# Reading nanobody substitutions against plant Arp2/3 subunit 5

How does a binder fit a surface where nonpolar side chains lie among both acidic and basic ones? Covering the nonpolar groups releases water favorably, but covering a charge is costly unless it finds a partner. A mostly helical site on actin-related protein 2/3 complex subunit 5, from land plants, poses this problem to a nanobody.

Target sequence: MAEEGGRSGGGGGEDREDEDEDSEPVEAIINRIELKSRQVEWLLKSAQYAEALKTALDDSPTKTRDETCKSANWVVVHRVLMASKDTDALLSTLESEFYDILMKYIYRGLSTGDRPTCEQCLRLHEKLTEKAGMGCIVRALADKRHTV

Starting nanobody: QVQLQESGGGLVQAGGSLRLSCAASGRVSRFLAAGWYRQAPGKEREFVATIDFDGSTEYADSVKGRFTISRDNAKNTVYLQMNSLKPEDTAVYYCAASNEIVAIDPSGEEAYKYWGQGTQVTVSS

Modelled complex:
């Protein structure tokens, strides 16, 4: 594994956290996503779209290999992405630390083949690329260890 | 490989109640979505109810207020409580579930990866 910020020759994430990435039980991850989902629903009902997006993206299950965990968090993110037609409002307060993870979810949405999802993801892709630069795209597509 | 098995069907008088259960066998993680569909003779299979991993539910208009979907994550089992049954509820009822997202509309059949064999519900007048 190519982790030059980690051990000689491997690992995921940066170095010191990699050794414990796979130790968290799947059920604990899903329970945490369930709680996040309820928080996101509350935020969306209050029209707090940017806060809902940040909440959905925070602590995304990129370190697990379990597809159910990844799909669960995708459900939460997708709900937020589709909740507002105002893509500028969704991204207006997004901190740069969330750019790479959001780009990963944008590409996941594009891969669904669902027309409304793809249309929204293309709009978001354009706006996020303007904010974050082309490097964000490269990092999101190249990262095979911490996928969504 | 995951298999779903429905139970609880049978013959009941109009106005009566039945509770359907759907148990998963095989090694499965918690389903992200589960639901019930039904098919009357000569008709297309239709959506009845669905339940999300966070407990959110959706119902077909024809059963809303009479049917309740629920789930038990510890047993990985889905239930359909059917009250105030009518002769038009007569159908084969199918359990459906998925542990990954395949489609966006949870009321559509394409959202579900696993399907049961069905259980007959007959409501006599």
């Amino acid at each position: 594994m190519a982790e030059e910020g980690g051990r000689s020759g491997g690992g995921g994430g940066e170095d010191r956290e990699d050794e414990d990435e796979d130790s968290e039980p799947v059920e604990a991850i899903i329970n945490r996503i369930e709680l996040k989902s309820r928080q996101v629903e509350w935020l969306l009902k209050s029209a707090q779209y940017a806060e809902a997006l940040k909440t959905a993206l925070d602590d995304s299950p990129t370190k697990t290999r379990d597809e159910t965990c990844k799909s669960a968090n995708w459900v939460v993110v997708h709900r937020v992405l589709m909740a507002s037609k105002d893509t500028d409002a969704l991204l207006s307060t997004l901190e740069s630390e969330f750019y790479d993870i959001l780009m990963k979810y944008i590409y996941r949405g594009l891969s669904t083949g669902d027309r409304p999802t793809c249309e929204q993801c293309l709009r978001l892709h354009e706006k996020l690329t303007e904010k974050a630069g082309m490097g964000c795209i490269v990092r999101a597509l190249a990262d095979k260890r911490h996928t969504v | 490989q995951v298999q779903l098995q429905e139970s609880g069907g049978g013959l009941v008088q109009a106005g009566g109640s039945l509770r359907l259960s759907c148990a998963a066998s095989g090694r499965v993680s918690r389903f992200l979505a589960a639901g019930w569909y039904r098919q009357a003779p000569g008709k297309e299979r239709e959506f009845v109810a669905t339940i999300d991993f966070d407990g959110s539910t959706e119902y077909a208009d024809s059963v809303k207020g009479r049917f309740t979907i629920s789930r038990d994550n510890a047993k990985n089992t889905v239930y359909l409580q059917m009250n105030s049954l009518k002769p038009e509820d007569t159908a084969v009822y199918y359990c459906a579930a998925s542990n990954e997202i395949v489609a966006i509309d949870p009321s559509g059949e394409e959202a579900y990866k696993y399907w049961g064999q069905g259980t007959q519900v007959t409501v006599s007048s």

All structures and binding outcomes here come from computed models of the complex, not from measurement. Numbering runs sequentially along each chain and follows no antibody scheme. Residues belong to the binder unless marked as the target's. Each variant is built on and compared with the current lead, initially the starting nanobody.

## F53→W + S98→T + D105→G

Q: In your opinion, does F53→W + S98→T + D105→G push predicted affinity up or down?

A: Down. F53 in CDR2 rests against target I33, E34, A72 and V75, while the two CDR3 positions have no lasting contact. The variant cannot be placed reliably on the target. Tryptophan may be too bulky, but its effect is not isolated.

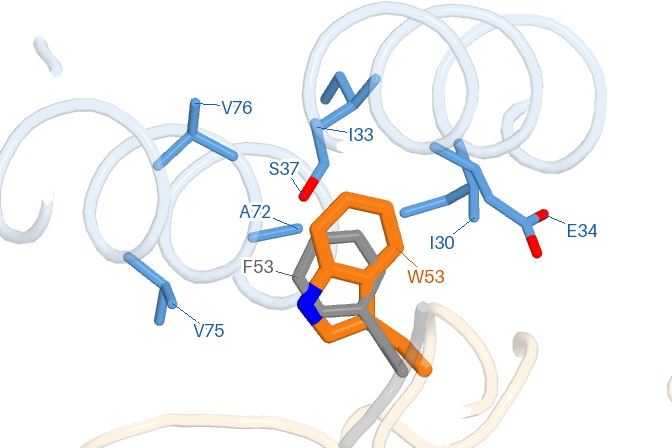
F53→W near target I33, E34, A72 and V75, with the old side chain gray, the new one orange and target residues blue. The close-ups each come from a single predicted structure, whose polar contacts are dashed; the text counts only contacts that most of the models share.

## L32→V

Q: Suppose L32→V is present. Is the nanobody predicted to become a poorer binder?

A: No, a better one, and it becomes the current lead. In CDR1, leucine touches target T68, S71 and A72, whereas valine keeps only T68 and S71. The shorter side chain may let neighboring loops settle, since hydrogen bonds appear from S56 to target R79 and, through backbone, between I101 and target S71.

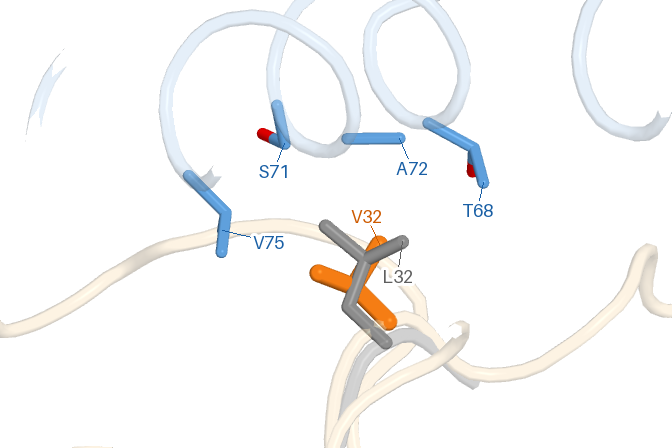
L32→V beside target T68, S71, A72 and V75.

## D52→L

Q: Statement: D52→L impairs modelled recognition of the target. True?

A: Not true; predicted recognition improves greatly, and the substitution is carried forward. This CDR2 position trades a salt bridge with target R79 for glancing contact with target V75 and R79, while framework R71 gains a salt bridge to target E34. D54 already pairs with target R79, so a second carboxylate may cost more to strip of water than it returns.

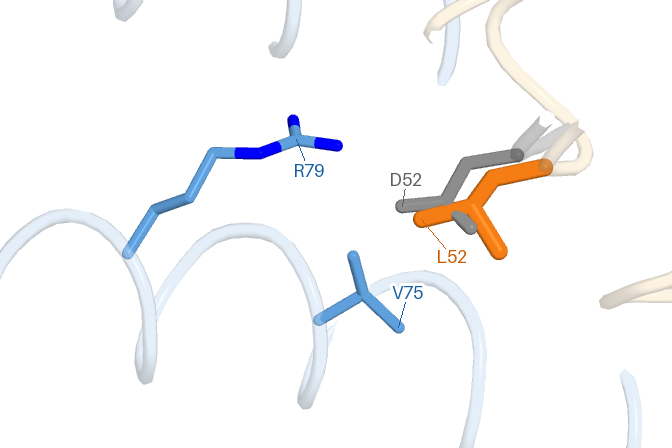
D52→L beside target V75 and R79.

## R30→N + D54→N + E100→R

Q: Which way do you think R30→N + D54→N + E100→R moves computed affinity?

A: Far down. Position 30 in CDR1 loses target I30, N31 and E34, gaining a backbone hydrogen bond with target T68. The salt bridges from D54 to target R79 and from R71 to target E34 also go. In CDR3, R100 pairs with target E67 but approaches the like charge of target R108. The lost pairings plausibly outweigh the new one.

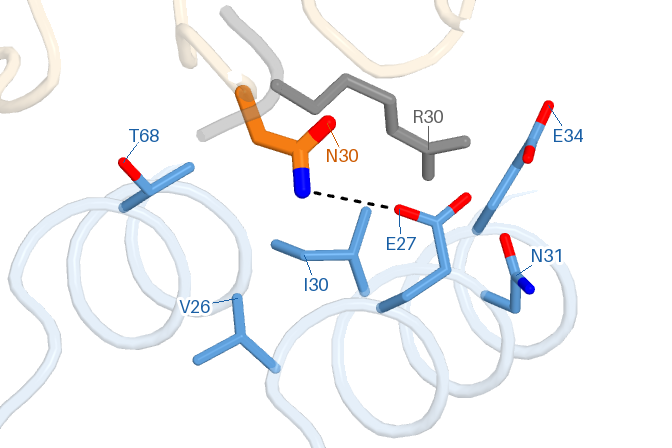
R30→N among target E27, I30, N31, E34 and T68.

## R30→F

Q: Suppose the binder carries R30→F. Is it expected to bind more poorly?

A: No, about as well as before, and the current lead stays. Arginine's hydrogen bond to target N31 and salt bridge to target E34 give way to a ring lying against target I30, E34 and T68. That packing, with small adjustments nearby, seems to compensate.

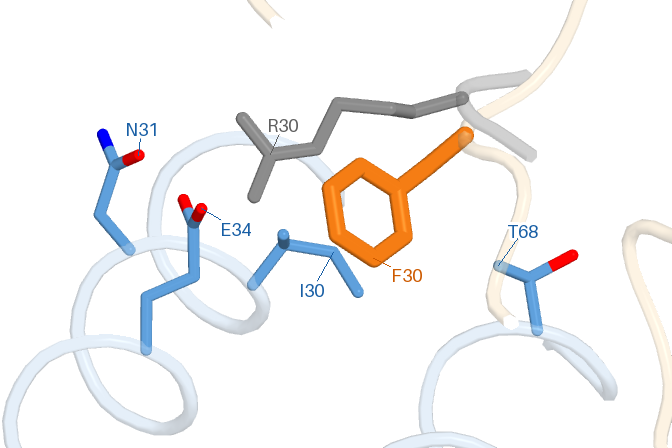
R30→F against target I30, N31, E34 and T68.

## R30→K

Q: Statement: R30→K impairs predicted recognition. True?

A: True, modelled recognition suffers. Lysine keeps the charge and the contact with target I30, but loses the bonds to target N31 and E34. Since phenylalanine is tolerated, a broad, flat group reaching several residues may matter more than charge alone.

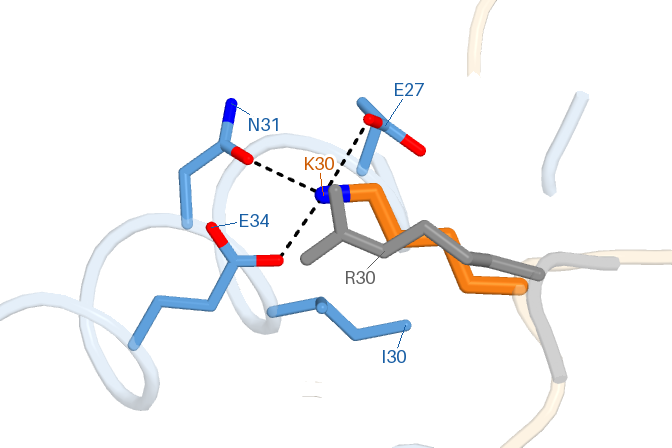
R30→K near target E27, I30, N31 and E34.

## N99→L + E100→N + I104→L

Q: What is your view: does N99→L + E100→N + I104→L raise or lower predicted affinity?

A: It lowers it. Within CDR3, position 99 retains backbone hydrogen bonding with target T68, N100 removes a repulsion with target E67, and L104 adds target T117 to its neighbors. These changes look harmless and do not explain the decline.

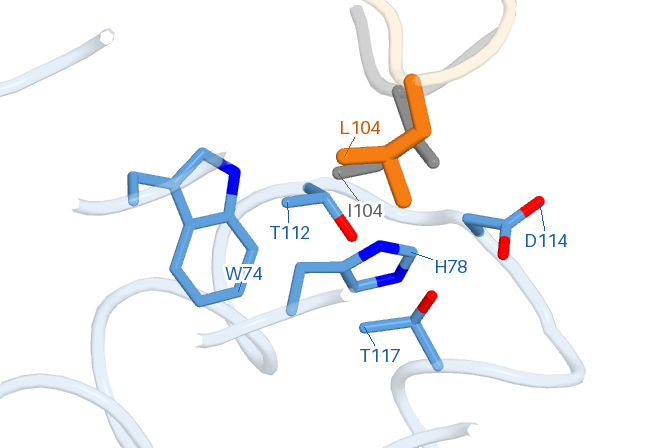
I104→L among target W74, H78, T112, D114 and T117.

## S56→N + N99→L + V102→L

Q: Suppose S56→N + N99→L + V102→L is introduced. Does the modelled binder become poorer?

A: No, better, and all three substitutions enter the current lead. Position 56 in CDR2 switches its hydrogen bond from target R79 to target E41, although D54 now also sits near that acid. L99 keeps the backbone bond with target T68, and position 102 in CDR3 still has no stable partner. The switch may help, but no substitution can be credited alone.

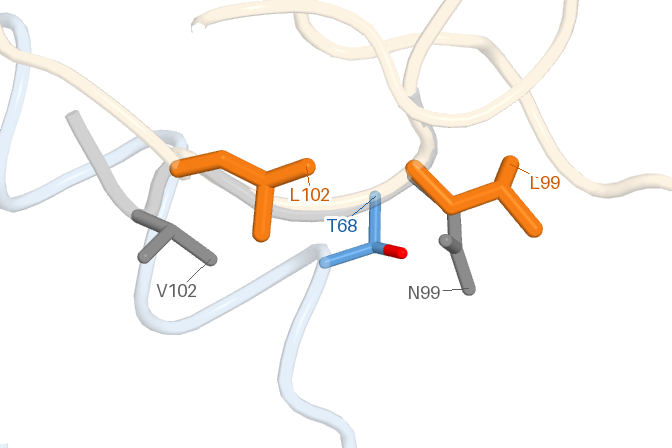
N99→L + V102→L with target T68.

## S29→G + F53→W + D54→N

Q: Statement: S29→G + F53→W + D54→N harms computed recognition. True?

A: True, and severely, with no dependable binding arrangement predicted. S29 in CDR1 only grazes target T68, whereas F53 covers nonpolar surface and D54 bonds to target S37 and R79. Disturbing that CDR2 pair is a likely cause, though glycine could also loosen CDR1.

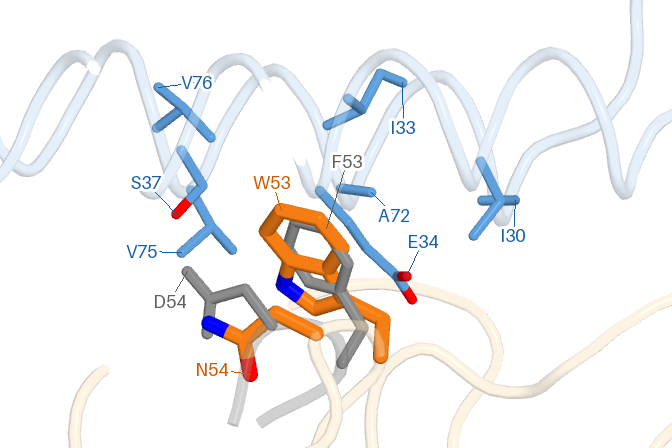
F53→W + D54→N near target I33, E34, S37, A72 and V75.

## N56→S + L99→G + E100→D

Q: Would you say N56→S + L99→G + E100→D sends predicted affinity up or down?

A: Sharply down. S56 returns from target E41 to target R79, and G99 keeps backbone bonding with target T68. D100 gains bonds to target S71 and R108 but remains near target E67. Meanwhile, I101 loses its packing against target S71 and W74. That loss, or glycine's flexibility, may outweigh the added polar contacts.

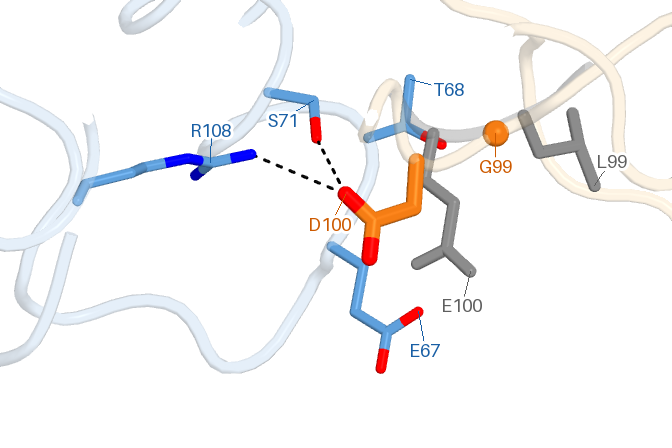
L99→G + E100→D beside target E67, T68, S71 and R108.

## P106→F

Q: Suppose P106→F is present. Is poorer binding predicted?

A: No, it is about as good as before, and the current lead keeps proline. This CDR3 position has no persistent target contact, and phenylalanine merely brushes target V75, probably burying too little surface to matter.

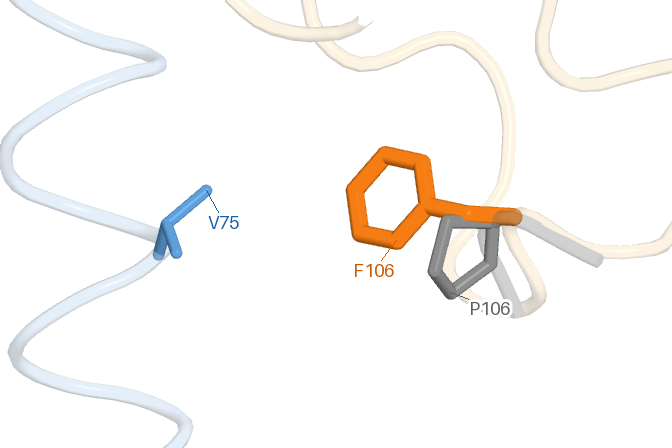
P106→F near target V75.

## F53→I + N56→R + I101→F

Q: Statement: F53→I + N56→R + I101→F weakens modelled recognition. True?

A: True, by a wide predicted margin. I53 lacks the ring's contacts with target I33 and E34, R56 meets the like charge of target R79, and F101 in CDR3 exchanges target S71 for target H78. The binder shifts, and R30 loses its bonds to target N31 and E34. Both altered shape and repulsion could contribute.

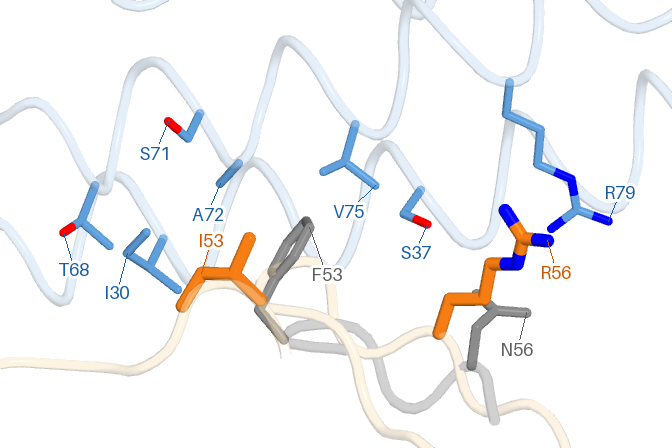
F53→I + N56→R near target T68, A72, V75 and R79.

## I104→V

Q: In your judgment, does I104→V move expected affinity up or down?

A: Neither direction, it seems, so the current lead stands. Valine gives up target W74 but still meets target H78, T112 and D114, suggesting that isoleucine's extra carbon is dispensable.

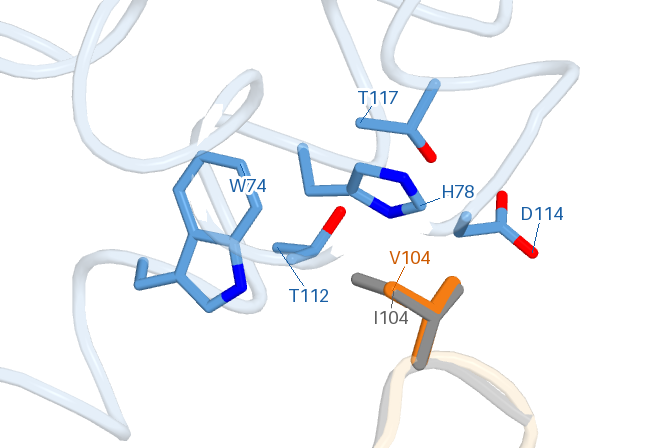
I104→V among target W74, H78, T112 and D114.

## D54→H

Q: Suppose the nanobody has D54→H. Is it a poorer binder in the prediction?

A: Yes, a much poorer one, and its placement becomes uncertain. Aspartate hydrogen-bonds to target S37 and pairs with target R79. Histidine is larger and mostly neutral, so it probably cannot reproduce this arrangement, even if it eases repulsion from target E41.

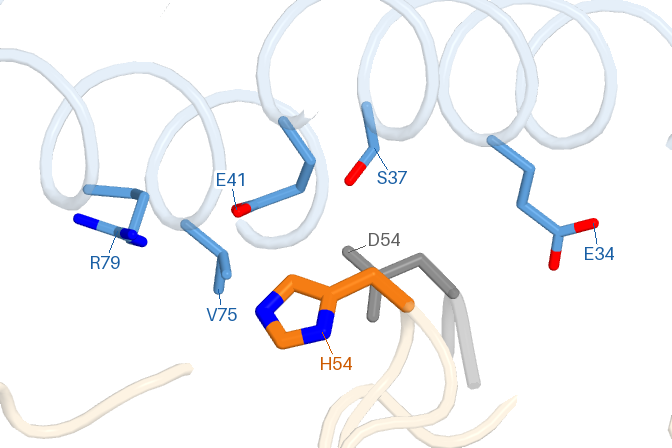
D54→H near target S37, E41 and R79.

## F53→N

Q: Statement: F53→N impairs predicted recognition. True?

A: True, modelled recognition falls steeply, and no convincing complex emerges. Phenylalanine spans target I33 and E34 on one side and target A72 and V75 on the other. A small polar amide presumably suits this largely nonpolar surface badly.

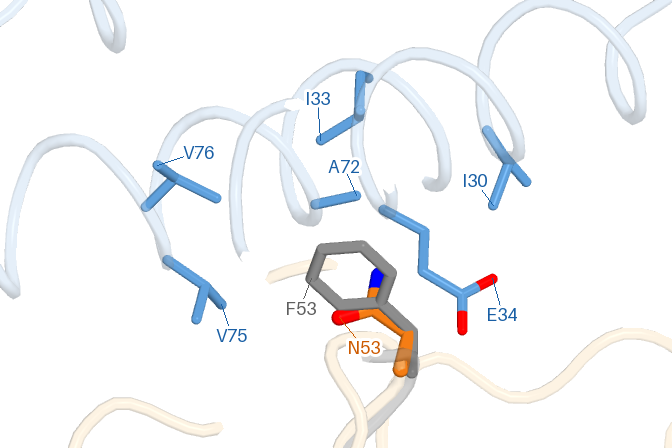
F53→N overlaid on the current lead's pose, near target I33, E34, A72 and V75.

## F53→G

Q: What is your call: does F53→G push computed affinity up or down?

A: Far down, again without a trustworthy placement. Glycine removes the side chain that covers target I33, E34, A72 and V75 without adding a polar one, which suggests that the ring's packing itself matters.

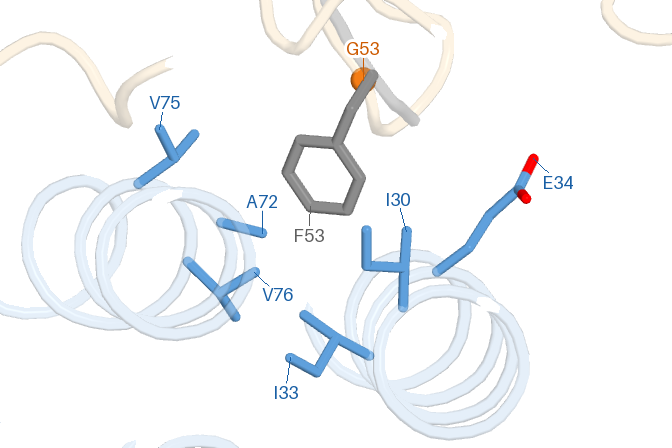
F53→G overlaid on the current lead's pose, near target I33, E34, A72 and V75.

## L32→V + D52→L + S56→N + N99→L + V102→L

The best design overall carries these five substitutions. It has a confidently modelled interface and is predicted to bind far better than the starting nanobody.

Final sequence: QVQLQESGGGLVQAGGSLRLSCAASGRVSRFVAAGWYRQAPGKEREFVATILFDGNTEYADSVKGRFTISRDNAKNTVYLQMNSLKPEDTAVYYCAASLEILAIDPSGEEAYKYWGQGTQVTVSS

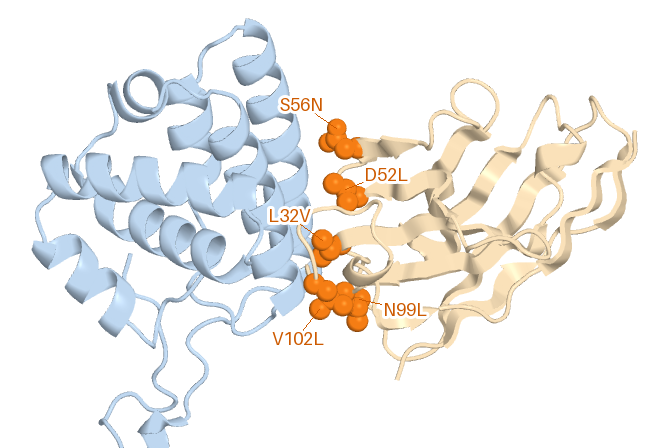
The whole final complex, with the target pale blue, the binder pale orange and side chains that differ from the start as orange spheres.

## What this target wants from a binder

The predictions favor a CDR2 built around phenylalanine at 53, covering target I33, E34, A72 and V75, and aspartate at 54, engaging target S37 and R79. They prefer leucine to aspartate at 52, despite the lost salt bridge, and compact valine to leucine at 32. Position 30 does comparably with arginine or phenylalanine, and framework R71 supplies a salt bridge to target E34.

In CDR3, the favored models use aliphatic side chains: I101 against target S71, W74 and V75, and isoleucine or valine at 104 against target H78, T112 and D114. N56, which bonds to target E41, is supported only together with L99 and L102.

The predictions argue against small or polar residues at 53, histidine at 54 and lysine at 30. Tryptophan or isoleucine at 53, asparagine at 54, arginine at 56 and glycine at 99 are also suspect, though seen only in combinations. Throughout, an added salt bridge is no guarantee of better predicted binding.